Student: The target is a STAS domain-containing protein from Streptomyces, possibly just one domain of it: MESPKVTVRSGADGEAVVVCTGEFDLDTAGRLEQACRTEAAEAKLVVLDVAGVAFADSAFLNVLLRLHNSRPMALAGPLPSQLRRLLEMTGALALFEVRDDTAAD

The starting design is a 74-residue minibinder: MSLREILEAIDRIVEEAERRVSDEEFRALLRFAADAFKRLIDDGVVSEEQAERMFDRFAEHTMEYIRRSRRRRQ

Modelled complex:
């Protein structure tokens, strides 16, 4: 039901904040990768705000790891339970820097 | 461990967990996670070092769940 959205905001000090909301599948996970390559191309650090991610699968995880491997990045926001469980169960959570998992606006 | 050894070890952990835990929700989640992990390896997305770190956590989390399930039955 939730339409997936990827929005890029400028952060301080060369950071870009990429806000992900909604349900992500193969097609929309690719939009995240594309936004990072274009709108956040010059960022020193990409901060992925994933607090609004309602659903994520292996395609989303694949994009997260490809971004992690290609440029400096961090995950931000309280990790939604479904995404946290995916990251924990695959063991992938250990690979990411996670900013302020308990913070909420 | 080599990536091939990690792939084989993932399968062994899933088989062990499915023998010891009947919780259908856990088993479905474990299969989903194991398949996602193996796909990352097969697609070349993670290095051997990264896969080793992931595997250590995957195994640890899985075994901890099994231990918790046994404690609840006491």
């Amino acid at each position: 039901m939730e339409s997936p959205k990827v929005t890029v905001r400028s952060g301080a000090d060369g950071e870009a904040v990429v806000v992900c909301t909604g349900e992500f599948d193969l097609d929309t996970a690719g939009r995240l990768e594309q936004a990072c390559r274009t709108e956040a191309a010059e960022a020193k650090l990409v901060v992925l705000d994933v607090a609004g991610v309602a659903f994520a699968d292996s395609a989303f995880l694949n994009v997260l790891l490809r971004l992690h491997n290609s440029r400096p990045m961090a995950l931000a926001g309280p990790l939604p339970s479904q995404l946290r469980r995916l990251l924990e169960m695959t063991g992938a959570l250990a690979l990411f820097e996670v900013r302020d998992d308990t913070a909420a606006d | 461990m080599s990536l091939r050894e990690i792939l084989e070890a993932i399968d062994r952990i899933v088989e062990e967990a499915e023998r010891r835990v009947s919780d259908e929700e856990f088993r479905a989640l474990l299969r989903f996670a194991a398949d996602a992990f193996k796909r990352l390896i097969d697609d070349g997305v993670v290095s051997e070092e990264q896969a080793e770190r992931m595997f250590d956590r995957f195994a640890e989390h899985t075994m901890e769940y099994i231990r918790r399930s046994r404690r609840r039955r006491q």

Where do they meet?

Tutor: On a largely helical face of the target. Its L61, L65, L86, M89 and L95 offer hydrophobic surface, with polar N62 and N69 and the stretch from T90 to A94 alongside. The binder uses its second and third helices and the loop between them. Every structure and binding change here is a computational prediction, not an observation.

Student: Each mutant is compared with the best design so far, the incumbent. What does V46->W do? This valine in the binder's loop rests against target L65.

Tutor: Predicted binding is sharply reduced, and the starting design stays. The mutant has no reliable docked structure, so its contacts are unknown. Tryptophan may simply be too large for the space.

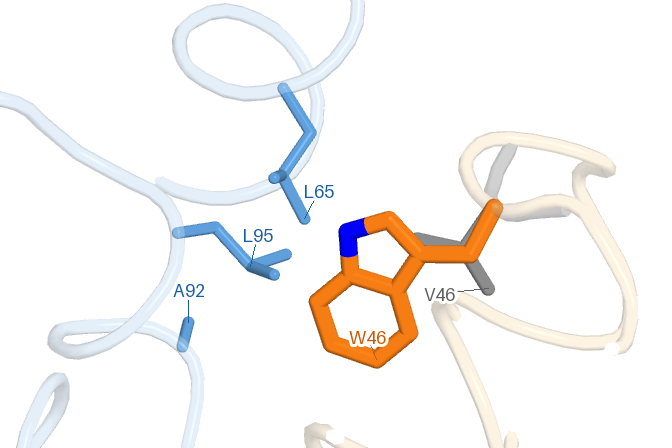
V46->W laid onto the earlier design's pose near target L65, A92 and L95, with the old side chain gray, the new one orange and target residues blue. These views use one predicted model apiece and draw its polar contacts as dashes; the text counts only contacts that most of the models share.

Student: Binder R53, in helix 3, hydrogen-bonds to the backbone of target A94 and leans on L95. What about R53->K?

Tutor: The swap is predicted to be tolerated, without displacing the incumbent. Lysine lies against A94 and L95 but lacks the hydrogen bond. Elsewhere, binder A36 meets target S58, and binder D43 hydrogen-bonds to target N62. Arginine's bond seems dispensable.

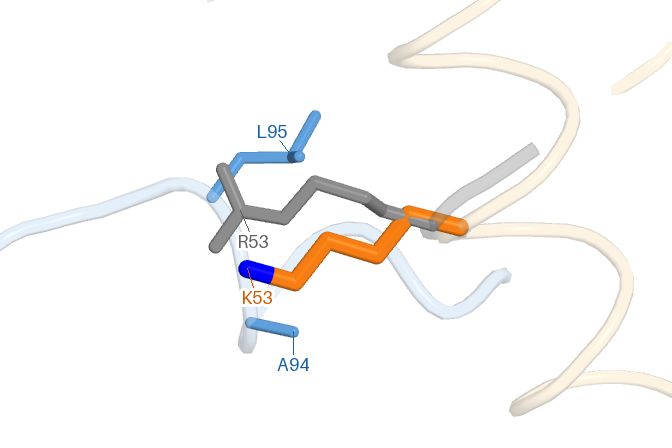
R53->K beside target A94 and L95.

Student: And R53->F, replacing that same arginine at target A94 and L95?

Tutor: Predicted affinity is higher, and this mutant becomes the incumbent. The ring covers A94 and L95, plausibly suiting that nonpolar patch better than a charged, flexible chain. Binder F32 gains target F55, while binder A33 loses T90 and binder Q50 loses L95. The A36 and D43 contacts appear again, but lysine gives those too, so they are unlikely to explain the gain alone.

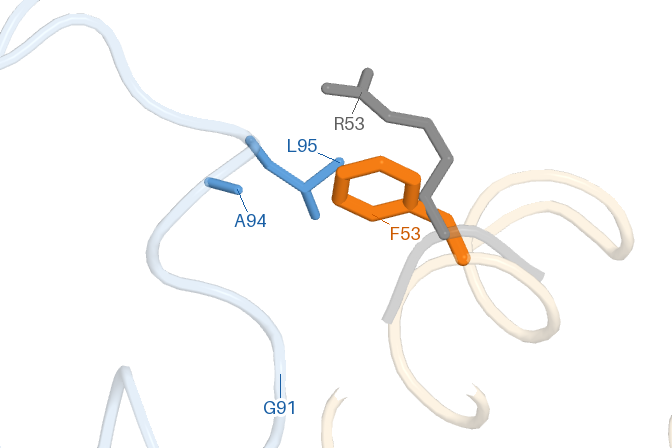
R53->F with target G91, A94 and L95.

Student: A turn further along, binder R57 touches target A94. How does R57->N fare?

Tutor: Predicted binding is essentially unchanged, so arginine stays. Asparagine trades A94 for G91, hydrogen-bonding to its backbone, and binder F26 settles against target M89. A new hydrogen bond need not help, perhaps because it only replaces bonds to water.

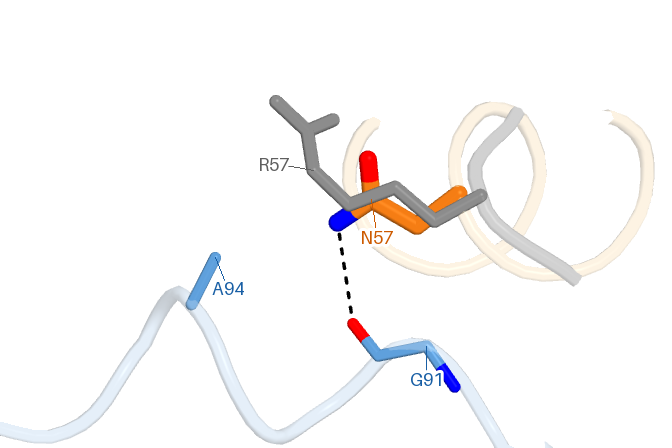
R57->N near target G91 and A94.

Student: In helix 2, binder L40 sits against target L61, N62 and L65. What happens with L40->T?

Tutor: It is expected to enhance affinity, and the incumbent now carries both F53 and T40. Threonine keeps L61 and L65, while binder V45 takes over the contact with N62. Binder L30 loses target M89. The smaller side chain may let the neighboring loop sit closer, though the contacts do not establish that.

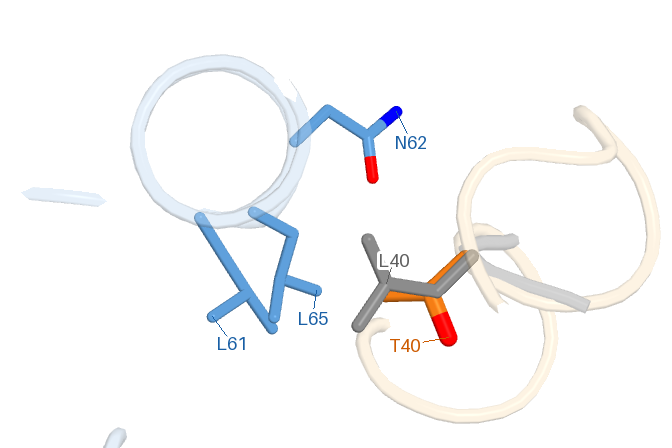
L40->T facing target L61, N62 and L65.

Student: Binder M54, in helix 3, nestles among target T90, G91, A92 and L95. What about M54->L?

Tutor: Predicted affinity is lower, so methionine stays. Leucine keeps G91, A92 and L95 but misses T90. Binder V46 also loses target L65, while binder R57 picks up G91. Leucine is hydrophobic too, so the likely issue is its shorter, branched shape.

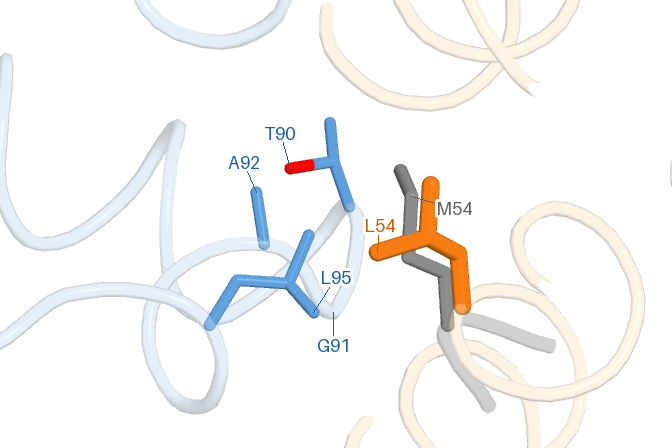
M54->L among target T90, G91, A92 and L95.

Student: Binder L29, in helix 2, contacts target R85 and M89. What does L29->F do?

Tutor: It is predicted to be severely damaging and is dropped. No trustworthy arrangement of the complex emerges, so any reason is a guess, but a broad, rigid ring may not fit there.

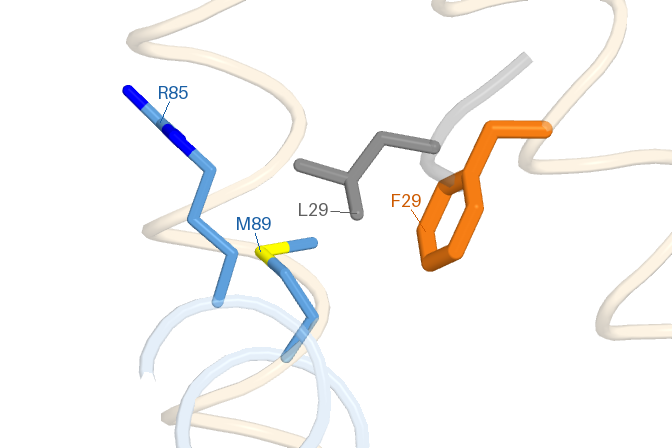
L29->F superimposed on the earlier design's pose, near target R85 and M89.

Student: And D42->Y? This aspartate in the binder's helix 2 has no lasting contact with the target.

Tutor: Predicted binding stays about the same, as does the incumbent. Tyrosine finds no steady partner either, so its ring presumably has nothing to offer here.

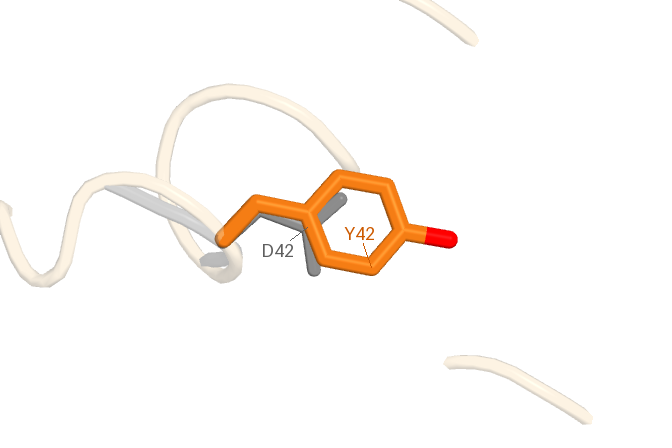
D42->Y, with no target residue close enough to draw.

Student: Binder F26, in helix 2, only grazes target M89. What about F26->Y?

Tutor: The swap is predicted to be neutral and is not kept. Tyrosine makes fuller contact with M89, and binder L30 regains it too. Binder L29 and A33 already cover that methionine, so more coverage may add little.

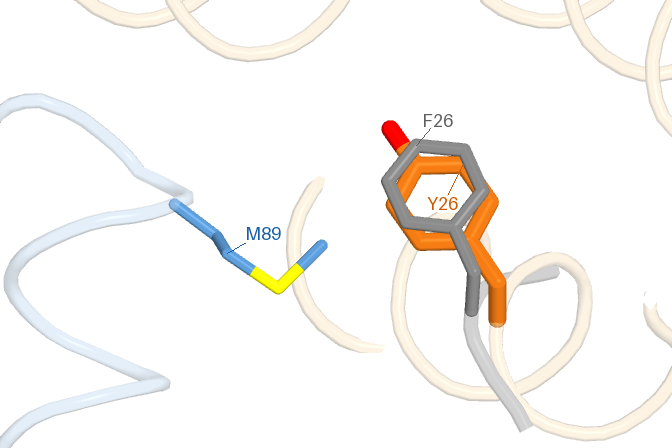
F26->Y beside target M89.

Student: Binder H61, in helix 3, brushes target E88 and M89. How does H61->A compare?

Tutor: Predicted affinity is much the same, and histidine stays. Alanine rests on M89, and binder R57 reaches target G91. The histidine ring apparently contributes little.

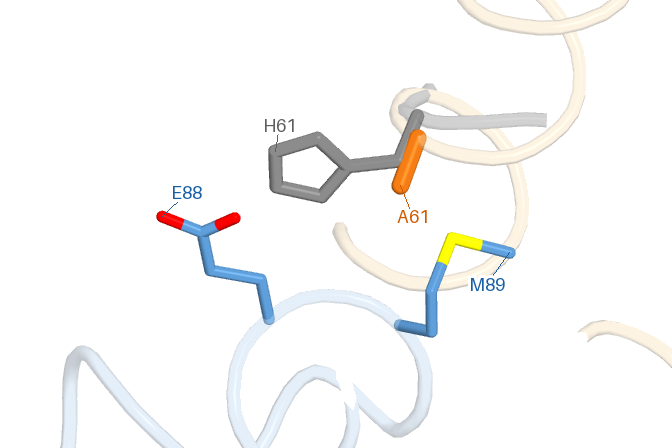
H61->A near target E88 and M89.

Student: What about M54->N, at the binder methionine that touches target T90, G91, A92 and L95?

Tutor: That is expected to reduce affinity, so M54 remains. Like leucine, asparagine holds G91, A92 and L95 and loses T90, while binder R57 gains G91. Burying a polar amide may cost something, but insufficient reach would account for both mutants.

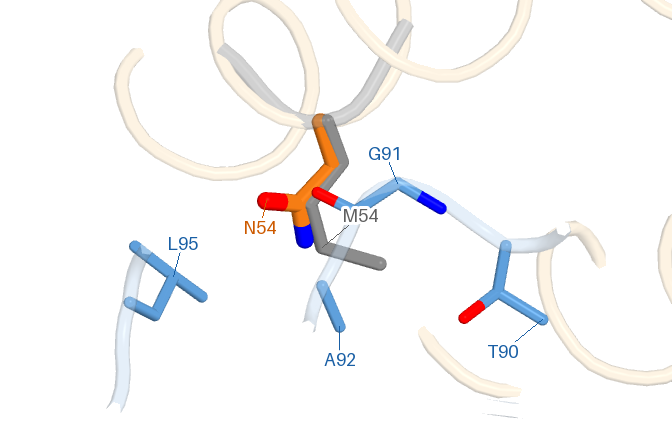
M54->N with target T90, G91, A92 and L95.

Student: Binder R39, in helix 2, lies against target S58. And with R39->L?

Tutor: Predicted binding hardly moves, and the incumbent stands. Leucine touches S58 too, suggesting that this contact does not need a charge.

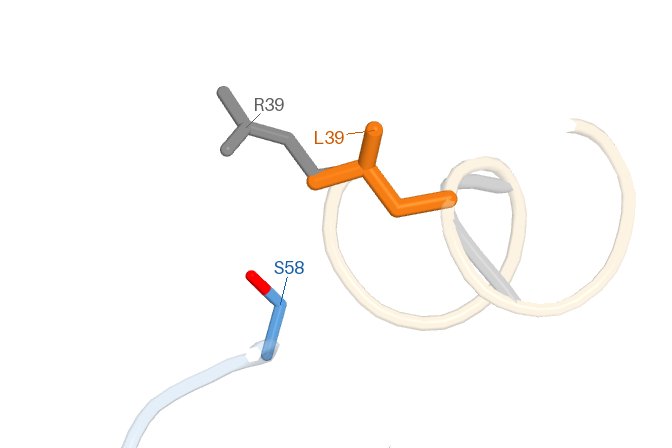
R39->L next to target S58.

Student: Back at binder L29, against target R85 and M89, what does L29->M do?

Tutor: It is predicted to be tolerated, with no clear gain, so leucine stays. Methionine keeps both partners and adds L86, while binder L30 regains M89. A flexible chain can probably adapt where phenylalanine's ring cannot.

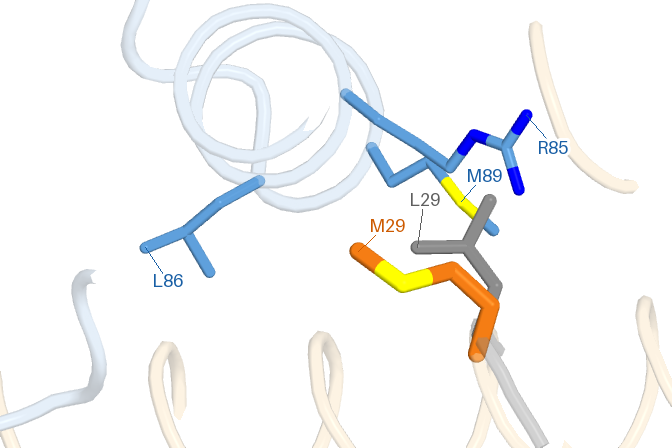
L29->M against target R85, L86 and M89.

Student: And M54->W, in the binder's spot among target T90, G91, A92 and L95?

Tutor: Predicted affinity is far lower, and methionine is retained. The mutant cannot be placed on the target with confidence. Tryptophan probably overfills a space that leucine and asparagine do not quite span.

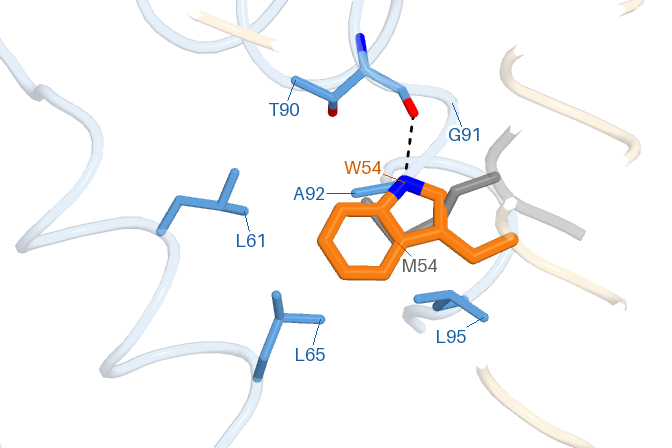
M54->W with target L61, L65, T90, G91, A92 and L95.

Student: Binder D43, in helix 2, hydrogen-bonds to target N62. What about D43->N?

Tutor: Predicted binding is about unchanged, and aspartate stays. Asparagine only skims N62, so that hydrogen bond seems to matter little.

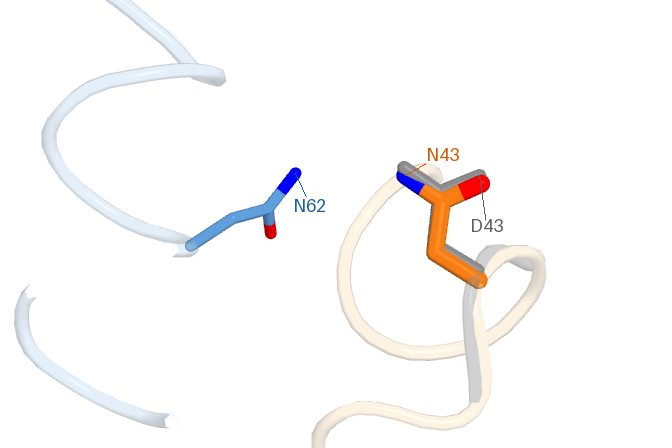
D43->N beside target N62.

Student: Binder R20, in helix 1, has no steady partner on the target. What does R20->L do?

Tutor: No real change in affinity is predicted, and the swap is not kept. Leucine has no steady partner either, as suits a position away from the interface.

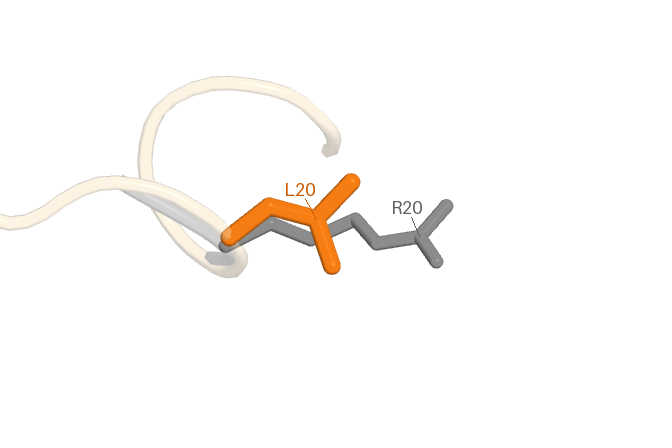
R20->L, with no target residue near enough to show.

Student: Which design comes out best overall?

Tutor: The one with R53->F and L40->T. Its predicted binding is greatly improved over the start, and its interface is modelled with confidence. Its sequence is: MSLREILEAIDRIVEEAERRVSDEEFRALLRFAADAFKRTIDDGVVSEEQAEFMFDRFAEHTMEYIRRSRRRRQ

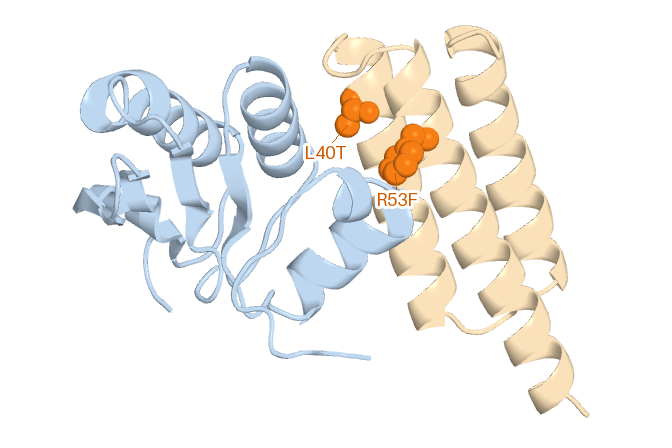
The whole final complex, target pale blue and binder pale orange, with the side chains that differ from the start as orange spheres.

Student: So what does this target want from a binder?

Tutor: The predictions favor well-fitted, mostly nonpolar side chains. In the binder's helix 3, that means phenylalanine at 53 over target A94 and L95, and long, flexible methionine at 54 reaching target T90. In helix 2, they favor threonine over leucine at 40, facing target L61 and L65, and leucine or methionine at 29, facing target R85 and M89. Valine suits loop position 46, against target L65.

Binder F32, A33, A36, F37, V45 and Q50 also line the interface, with Q50 and the V45 backbone hydrogen-bonding to target N69, but no mutant tests them.

The swaps at binder 20, 26, 39, 42, 43, 57 and 61 make little predicted difference, even when they add a contact or remove a hydrogen bond. What the predictions disfavor is shortening binder 54 to leucine or asparagine and, above all, putting a bulky aromatic ring at 29, 46 or 54.